Fitting a minibinder to a VbhA domain antitoxin

The surface covered by this binder was made of several helices and an exposed loop, with greasy side chains scattered among polar and charged ones. It belonged to a bacterial antitoxin VbhA domain-containing protein, and the binder was a 90-residue miniprotein that laid its strands and loops across it. All structures and binding effects described here came from computation, and none is an experimental result.

Target sequence: MSKDTKTPAPITDDERRKRQKAVDFARASVGLEGFKLSPECDALAVRYVNGEIEISEVIEGINEQAQRLPR

Starting binder: SEEYARARATKVRTKDGNTFYIIEFIKDEDKAALIILKKDGTFHAVFSASDKRILEQFRTLVENLKNMSDEEVIKEVEEFIEEVRRLRRQ

This is the structural model for those sequences.
Amino acid sequence: MSKDTKTPAPITDDERRKRQKAVDFARASVGLEGFKLSPECDALAVRYVNGEIEISEVIEGINEQAQRLPR
Amino acid sequence: SEEYARARATKVRTKDGNTFYIIEFIKDEDKAALIILKKDGTFHAVFSASDKRILEQFRTLVENLKNMSDEEVIKEVEEFIEEVRRLRRQ
């Protein structure tokens, strides 16, 4: 079976590179402050860079992570 | 040592009706890494600060973004980040 549905036109290599740089800089900035991205947040970032999800899903995931510590 | 920053996200709508997201990875009241993204993916910027005054100034800028066009938002954010980077290089 070929692909059921193509995602809307994948992000360009230039846009993917920009997303990668932004995520890399965020990781470095957090690391210099002595902190780490959570594994869940890091996974969202990877999918965002790859064009698999958009920013709205990243935002939702971030806020979901923040609420999991409290029940 | 293995502590994760708290993360939160804020949505701001400009005068043009377009949306920017501000993602903050926050530790204590004076340290943050900040990500600014336009919803359509055409703009993103990142910076960090460990200075309470700089973070408060950025929050004030964020409060004003709803009164700006998209172009004004991008210009103001880029100018703010450039100023922060200048201060860190001094």

At the outset, the binder's Tyr4, Ala5, Lys27 and Lys31 lay along the target's loop region, from Phe35 to Pro39. Its strands covered the target's Ile55, Ile59 and Ile62 on one helix, and Phe25, Ala26 and Val30 on another. Each design was made from, and compared with, the best one so far, called the reference.

The first design changed the binder's Lys27, a loop residue resting against target Phe35, to Arg. This was predicted to be neutral and was not kept. Arginine met the same ring, suggesting that either long, positive side chain could serve.

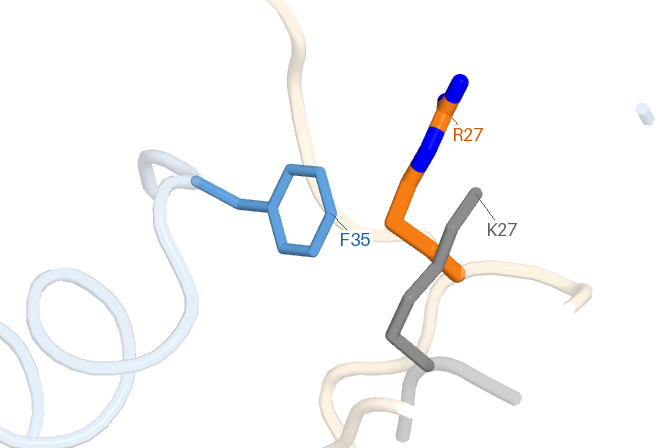
Lys27 to Arg beside target Phe35, with the old side chain in gray, the new one in orange and target residues in blue. Each close-up shows one of several predicted models, with close polar atoms joined by dashes; the text goes by what most predictions agree on, which may be fewer bonds.

Tyr4, in a binder loop, lay across the target's Lys36, Leu37, Ser38 and Pro39. When it was changed to Arg, computed binding went down, so tyrosine stayed. The arginine could not be placed reliably. A flexible, charged chain was probably a poor substitute for a flat ring along this stretch.

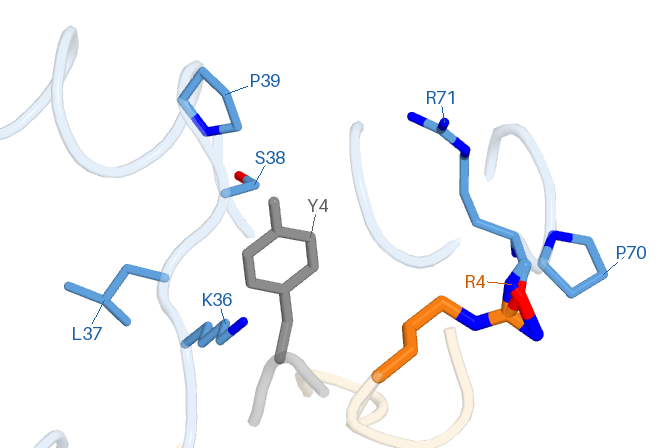
Tyr4 to Arg, with target Lys36 through Pro39, Pro70 and Arg71.

Two strand changes came together next, Arg8 to Val and Ile26 to Thr. Arg8 had grazed the target's Ile62 and Asn63, while Ile26 had no lasting contact. The pair was predicted to bind better and became the reference. Val8 grazed the same residues, and Thr26 just reached target Phe35. Such small differences did not explain the gain or show which change mattered.

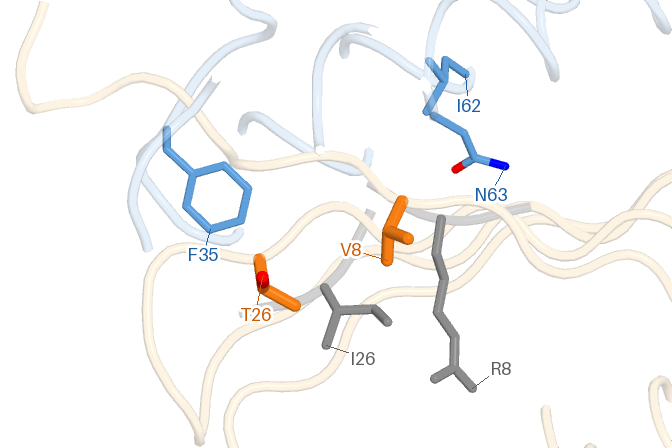
Arg8 to Val and Ile26 to Thr, with target Phe35, Ile62 and Asn63.

Another design combined Tyr4 to Leu with Glu29 to Gly. The tyrosine had covered the target's Lys36, Ser38 and Pro39, whereas Glu29 sat in a loop with no regular partner. Predicted binding was far weaker, and both changes were dropped. Leu4 held only Ser38, and Gly29 gained nothing. The smaller footprint was a likely cause, though glycine may also have loosened its loop.

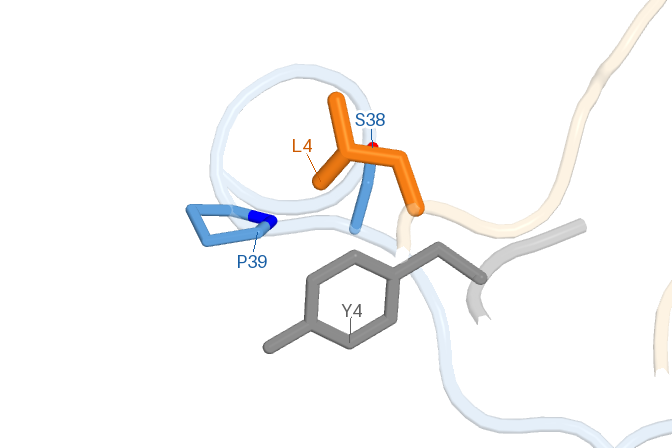
Tyr4 to Leu near target Ser38 and Pro39, with the old binder laid onto the new pose.

Ala9 to Glu was paired with Lys39 to Arg. On the binder's first strand, Ala9 had sat against target Ile59 and hydrogen bonded through its backbone to Asn63; Lys39, in a loop, had brushed target Ile55. The calculation disfavored the pair, leaving the reference in place. Glu9 still touched Ile59 and formed a hydrogen bond to target Ser56, while Arg39 brushed target Arg19. The binder shifted, however: its Ala7 took over the bond to Asn63, its Tyr21 left Ile59, and its Ile23 left Ile62. The new polar contact apparently did not repay the lost hydrophobic packing.

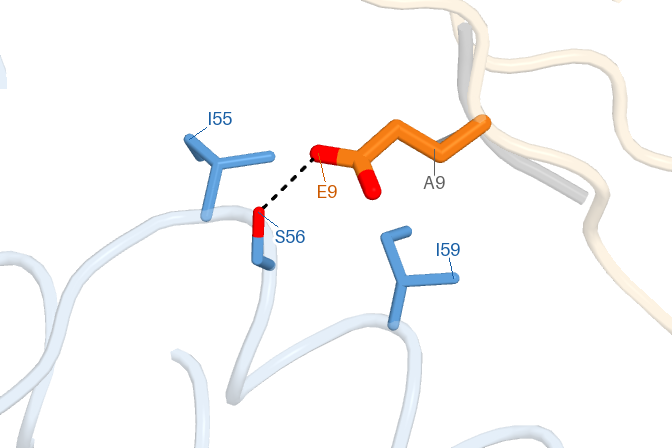
Ala9 to Glu with target Ile55, Ser56 and Ile59, the old binder overlaid on the new pose.

Ala33, on the binder's third strand against target Val30, was changed to Leu, and Phe43, a loop residue with no settled contact, to Pro. Computed binding went up, and both were carried forward. Leu33 spanned the target's Ser29, Val30 and Glu33, and Pro43 settled on its Ala22 and Phe25. Nearby, target Lys18 gained a salt bridge with binder Asp40 and a contact with Thr42. Leucine may have filled spare room while proline shaped the loop, but their contributions could not be separated here.

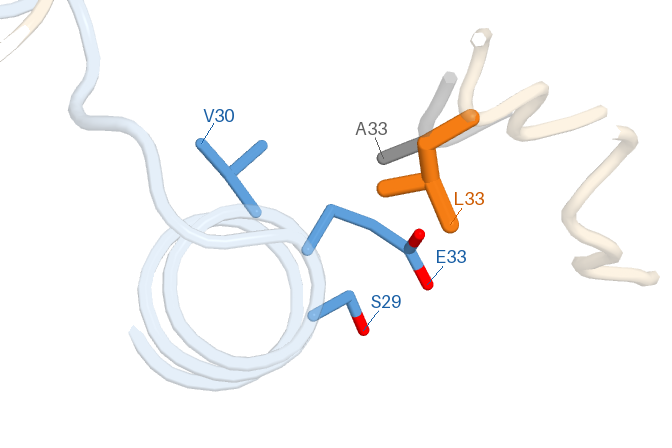
Ala33 to Leu, with target Ser29, Val30 and Glu33.

The binder's Ala5 touched target Phe35 and shared a backbone hydrogen bond with Lys36. Changing this loop residue to Thr was predicted to be strongly deleterious, and alanine was retained. Thr5 lost both interactions and only skimmed target Leu69. The binder's Glu3 also lost its backbone bond to Lys36, and Tyr4 came off Pro39. A branched side chain probably did not fit where the two backbones ran so close.

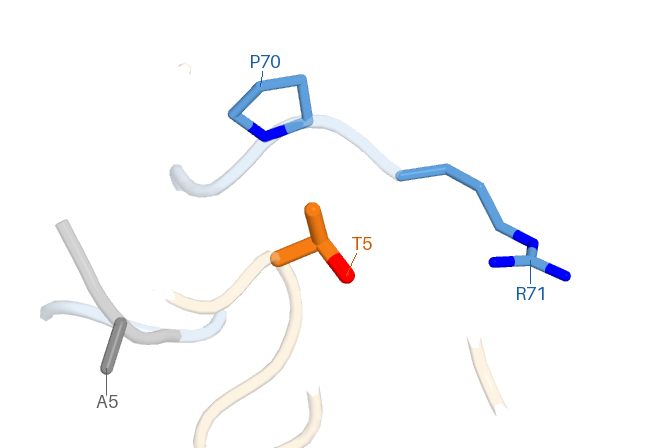
Ala5 to Thr with target Pro70 and Arg71, the old binder superimposed on the new pose.

Tyr21 to Met came with Gly41 to Tyr. From the second strand, Tyr21 had covered the target's Ile55 and Ile59, while the loop residue Gly41 lay at the edge of its Ala22, Tyr48 and Ile55. This design was predicted to bind far worse and was discarded. Neither new residue had a dependable position. Removing a ring from the isoleucines or crowding the glycine site could each have been responsible.

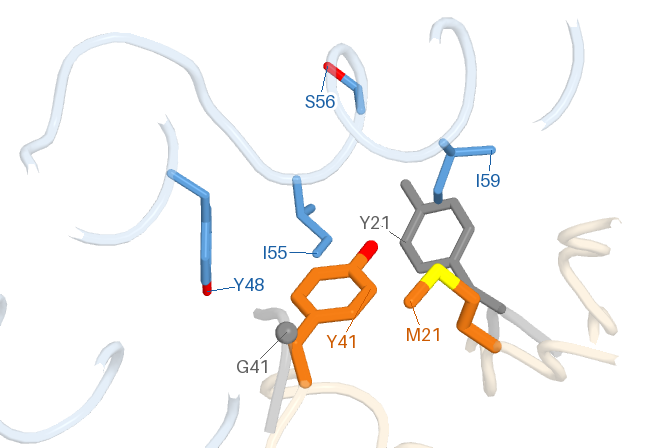
Tyr21 to Met and Gly41 to Tyr, with target Tyr48, Ile55, Ser56 and Ile59.

Arg6, on the binder's first strand close to the like charge of target Arg71, was changed to Lys. Computed binding hardly moved, and the reference stood. Lys6 had no consistent contact, so any relief from repulsion seemed to count for little.

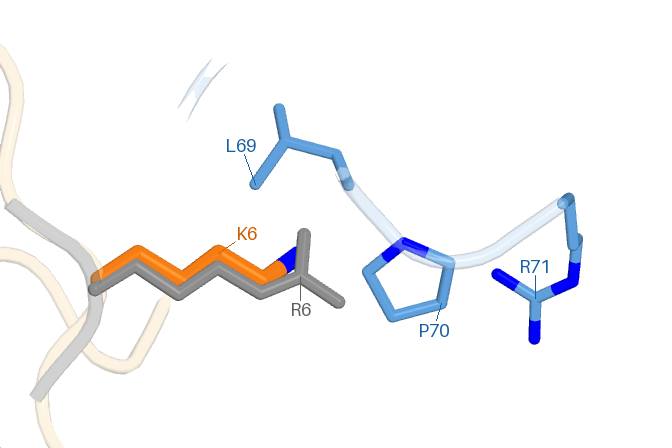
Arg6 to Lys, with target Leu69, Pro70 and Arg71.

On the third strand, the binder's Ile35, which leaned on target Ala26, was changed to Leu. The calculation favored this, making it the new reference. Leu35 lay against target Phe25, although the binder's Asp40 and Thr42 lost their hold on Lys18. Leucine is the same size as isoleucine but branches farther from the backbone, which may have suited the aromatic ring.

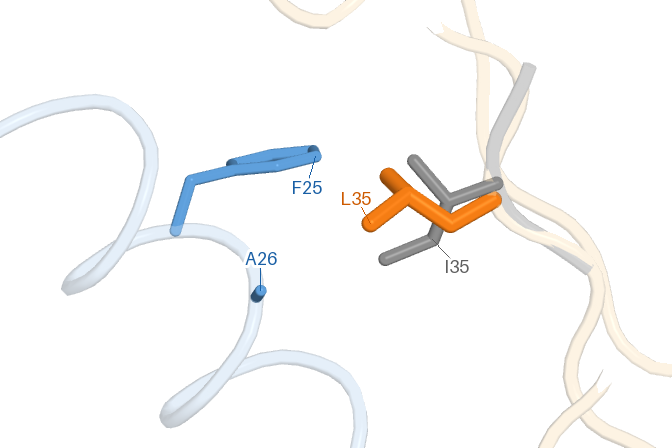
Ile35 to Leu, with target Phe25 and Ala26.

Two loop changes followed, Tyr4 to Pro and Asp40 to Val. Tyr4 still covered the target's Lys36, Ser38 and Pro39, and the backbone of Asp40 hydrogen bonded to target Tyr48. Computed binding went down sharply, and neither was kept. Pro4 touched only Ser38, and Val40 had no stable partner. The binder's Glu3 lost its backbone bond to Lys36, and Leu33 slipped off Ser29 and Val30. New contacts with target Gly34 and Phe35 evidently did not compensate. Loss of the tyrosine ring was again a plausible contributor.

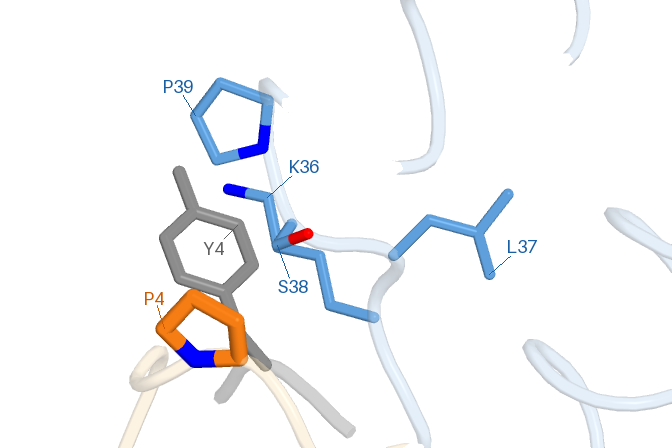
Tyr4 to Pro, with target Lys36, Leu37, Ser38 and Pro39.

The next design changed Lys27 to Thr and Lys39 to Leu. These loop lysines had rested on target Phe35 and brushed target Ile55, respectively. Predicted binding was much weaker, so both lysines stayed. The replacements kept the same partners, and the binder's Asp40 and Thr42 even regained Lys18, so the contacts offered no explanation. Removing two positive charges may have mattered.

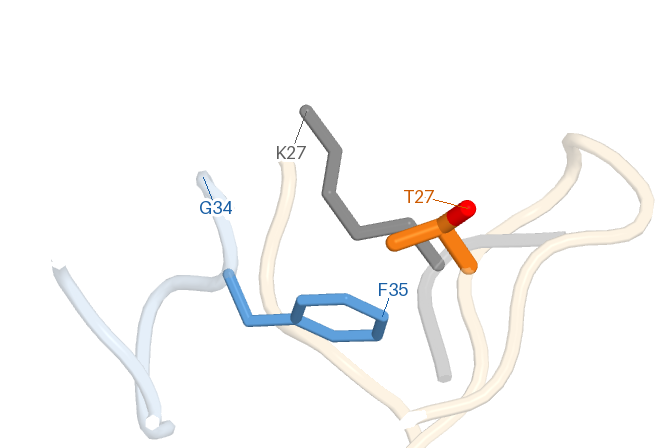
Lys27 to Thr, with target Gly34 and Phe35.

The binder's own Phe25, on the second strand against target Val30 and Leu37, was changed to Val. With it came Leu34 to Phe, at a third-strand position with no persistent target contact. The pair was predicted to be beneficial and joined the reference. Val25 met the target's Phe35 and Leu37, while Phe34 stayed out of the interface. Elsewhere, binder Tyr4 regained Leu37, and Arg6 lay against target Ala66 and hydrogen bonded to its backbone, though Glu3 lost its backbone bond to Lys36. The smaller valine may have let the target's loop settle, but an indirect effect of Phe34 was also possible.

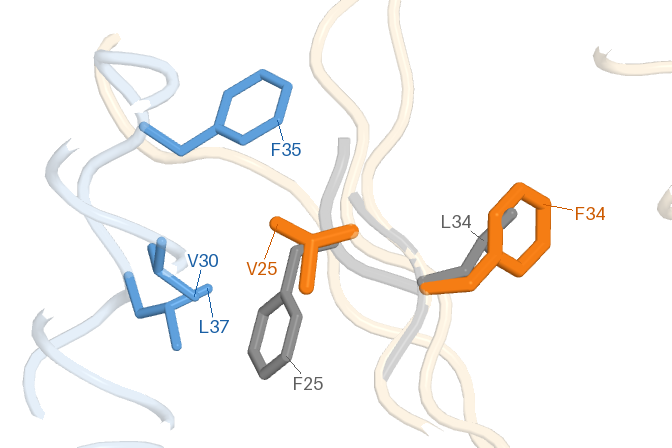
Phe25 to Val and Leu34 to Phe, with target Val30, Phe35 and Leu37.

Val8 to Gln and Lys39 to Asn altered the fringe of the interface, where Val8 skimmed the target's Ile62, Asn63 and Ala66, and Lys39 its Ile55. Predicted binding was about the same, and the reference was unchanged. Both new residues made the same faint contacts, suggesting tolerant positions and no strict need for a charge at binder position 39.

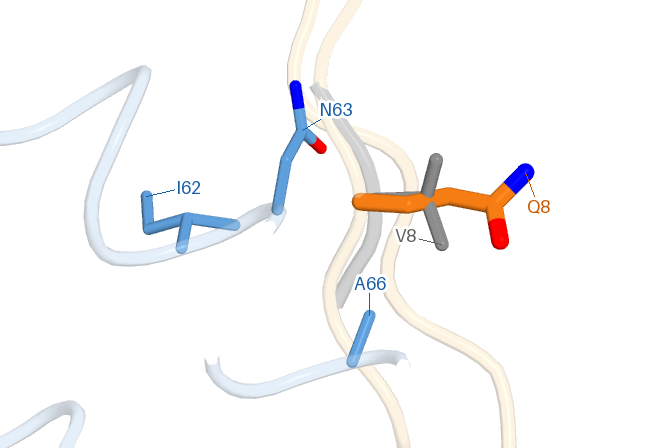
Val8 to Gln, with target Ile62, Asn63 and Ala66.

The binder's Pro43, seated on target Ala22 and Phe25, was changed to Ile. The calculation showed no clear preference, so proline remained. Ile43 kept those partners and added Ala26, but binder Val25 lost Leu37 and Leu35 lost target Phe25. The gains and losses may have cancelled, and proline's rigidity did not appear essential.

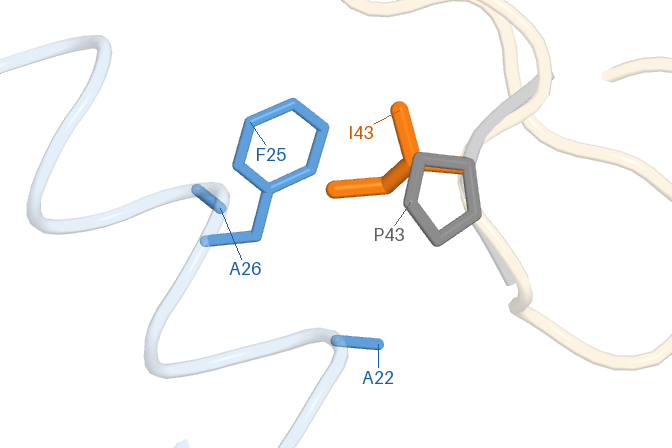
Pro43 to Ile, with target Ala22, Phe25 and Ala26.

Ile23 to Thr was combined with a return of Leu33 to Ala. From the second strand, Ile23 had pressed on the target's Ile59 and Ile62, while Leu33 reached its Ser29, Val30, Glu33 and Phe35. The design was predicted to bind worse and was set aside. Thr23 only grazed Ile59, Ala33 kept just Phe35, and binder Leu35 came off target Phe25. Both smaller residues probably left hydrophobic surface uncovered, despite new contacts from binder Val25 to Val30 and Val46 to Ser29.

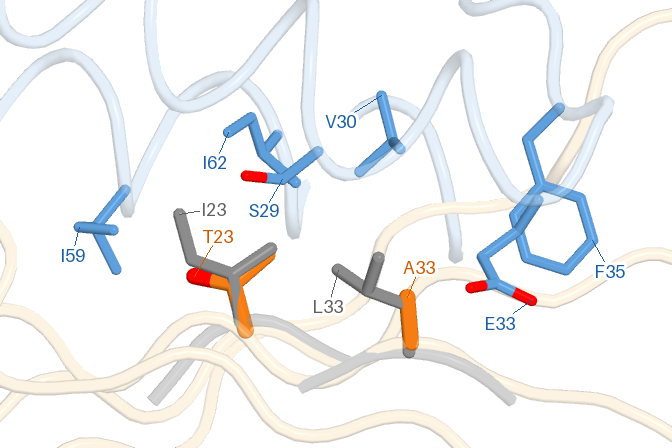
Leu33 to Ala and Ile23 to Thr, with target Ser29, Val30, Glu33, Phe35, Ile59 and Ile62.

Ile23 to Met and Val25 to Leu changed neighbors on one face of the second strand. Ile23 had touched the target's Ile59 and Ile62, and Val25 its Phe35 and Leu37. The calculation strongly disfavored the pair, and it was not adopted. Met23 kept Ile62 but lost Ile59, while Leu25 added Val30 to the existing partners. The longer chains may have fitted poorly, and both lacked the branching near the backbone that tends to stabilize strands.

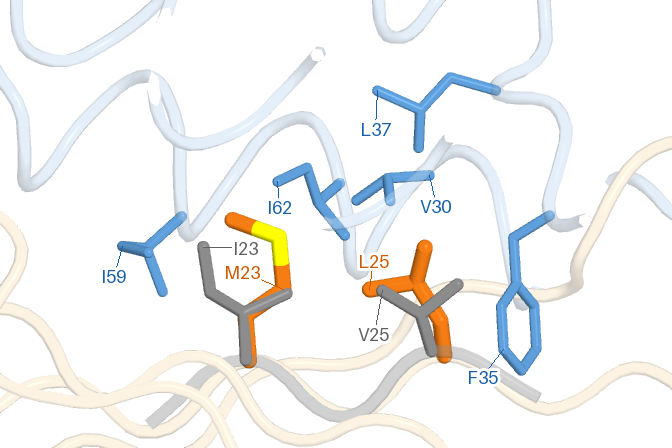
Val25 to Leu and Ile23 to Met, with target Val30, Phe35, Leu37, Ile59 and Ile62.

The best design overall carried Arg8 to Val, Phe25 to Val, Ile26 to Thr, Ala33 to Leu, Leu34 to Phe, Ile35 to Leu and Phe43 to Pro. It was predicted to bind far better than the starting binder, and its interface was modelled with confidence.

Final binder: SEEYARAVATKVRTKDGNTFYIIEVTKDEDKALFLILKKDGTPHAVFSASDKRILEQFRTLVENLKNMSDEEVIKEVEEFIEEVRRLRRQ

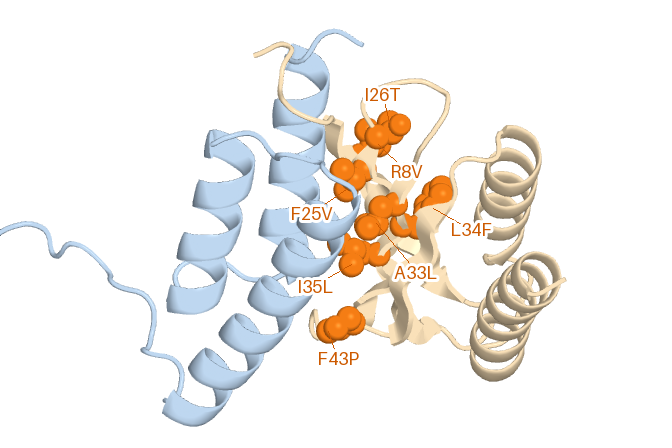
The final complex, with the target in pale blue, the binder in pale orange and side chains that differ from the start as orange spheres.

Along the target's Phe35 to Pro39, the predictions favored a broad ring at binder position 4 and a small residue at position 5, whose backbone paired with Lys36. A long, positive side chain at position 27, Lys or Arg, suited target Phe35. Over the target's Ile55, Ile59 and Ile62, they favored keeping the binder's small Ala9, aromatic Tyr21 and branched Ile23. Across the target's Ala22 to Leu37, they favored hydrophobic binder residues of well-matched shape: Val at 25, Leu at 33 and 35, and Pro or Ile at 43. Of the gains, only that from Leu35 was isolated by a single change.

The calculations argued against replacing the binder's Tyr4 or putting a branched residue at position 5. With less certainty, since the changes came in pairs, they also argued against a charge at position 9, bulk at 41, removing both Lys27 and Lys39, and either shrinking or lengthening the best design's central strand residues. An extra hydrogen bond or salt bridge was no guarantee of stronger predicted binding, which seemed to depend more on a close hydrophobic fit.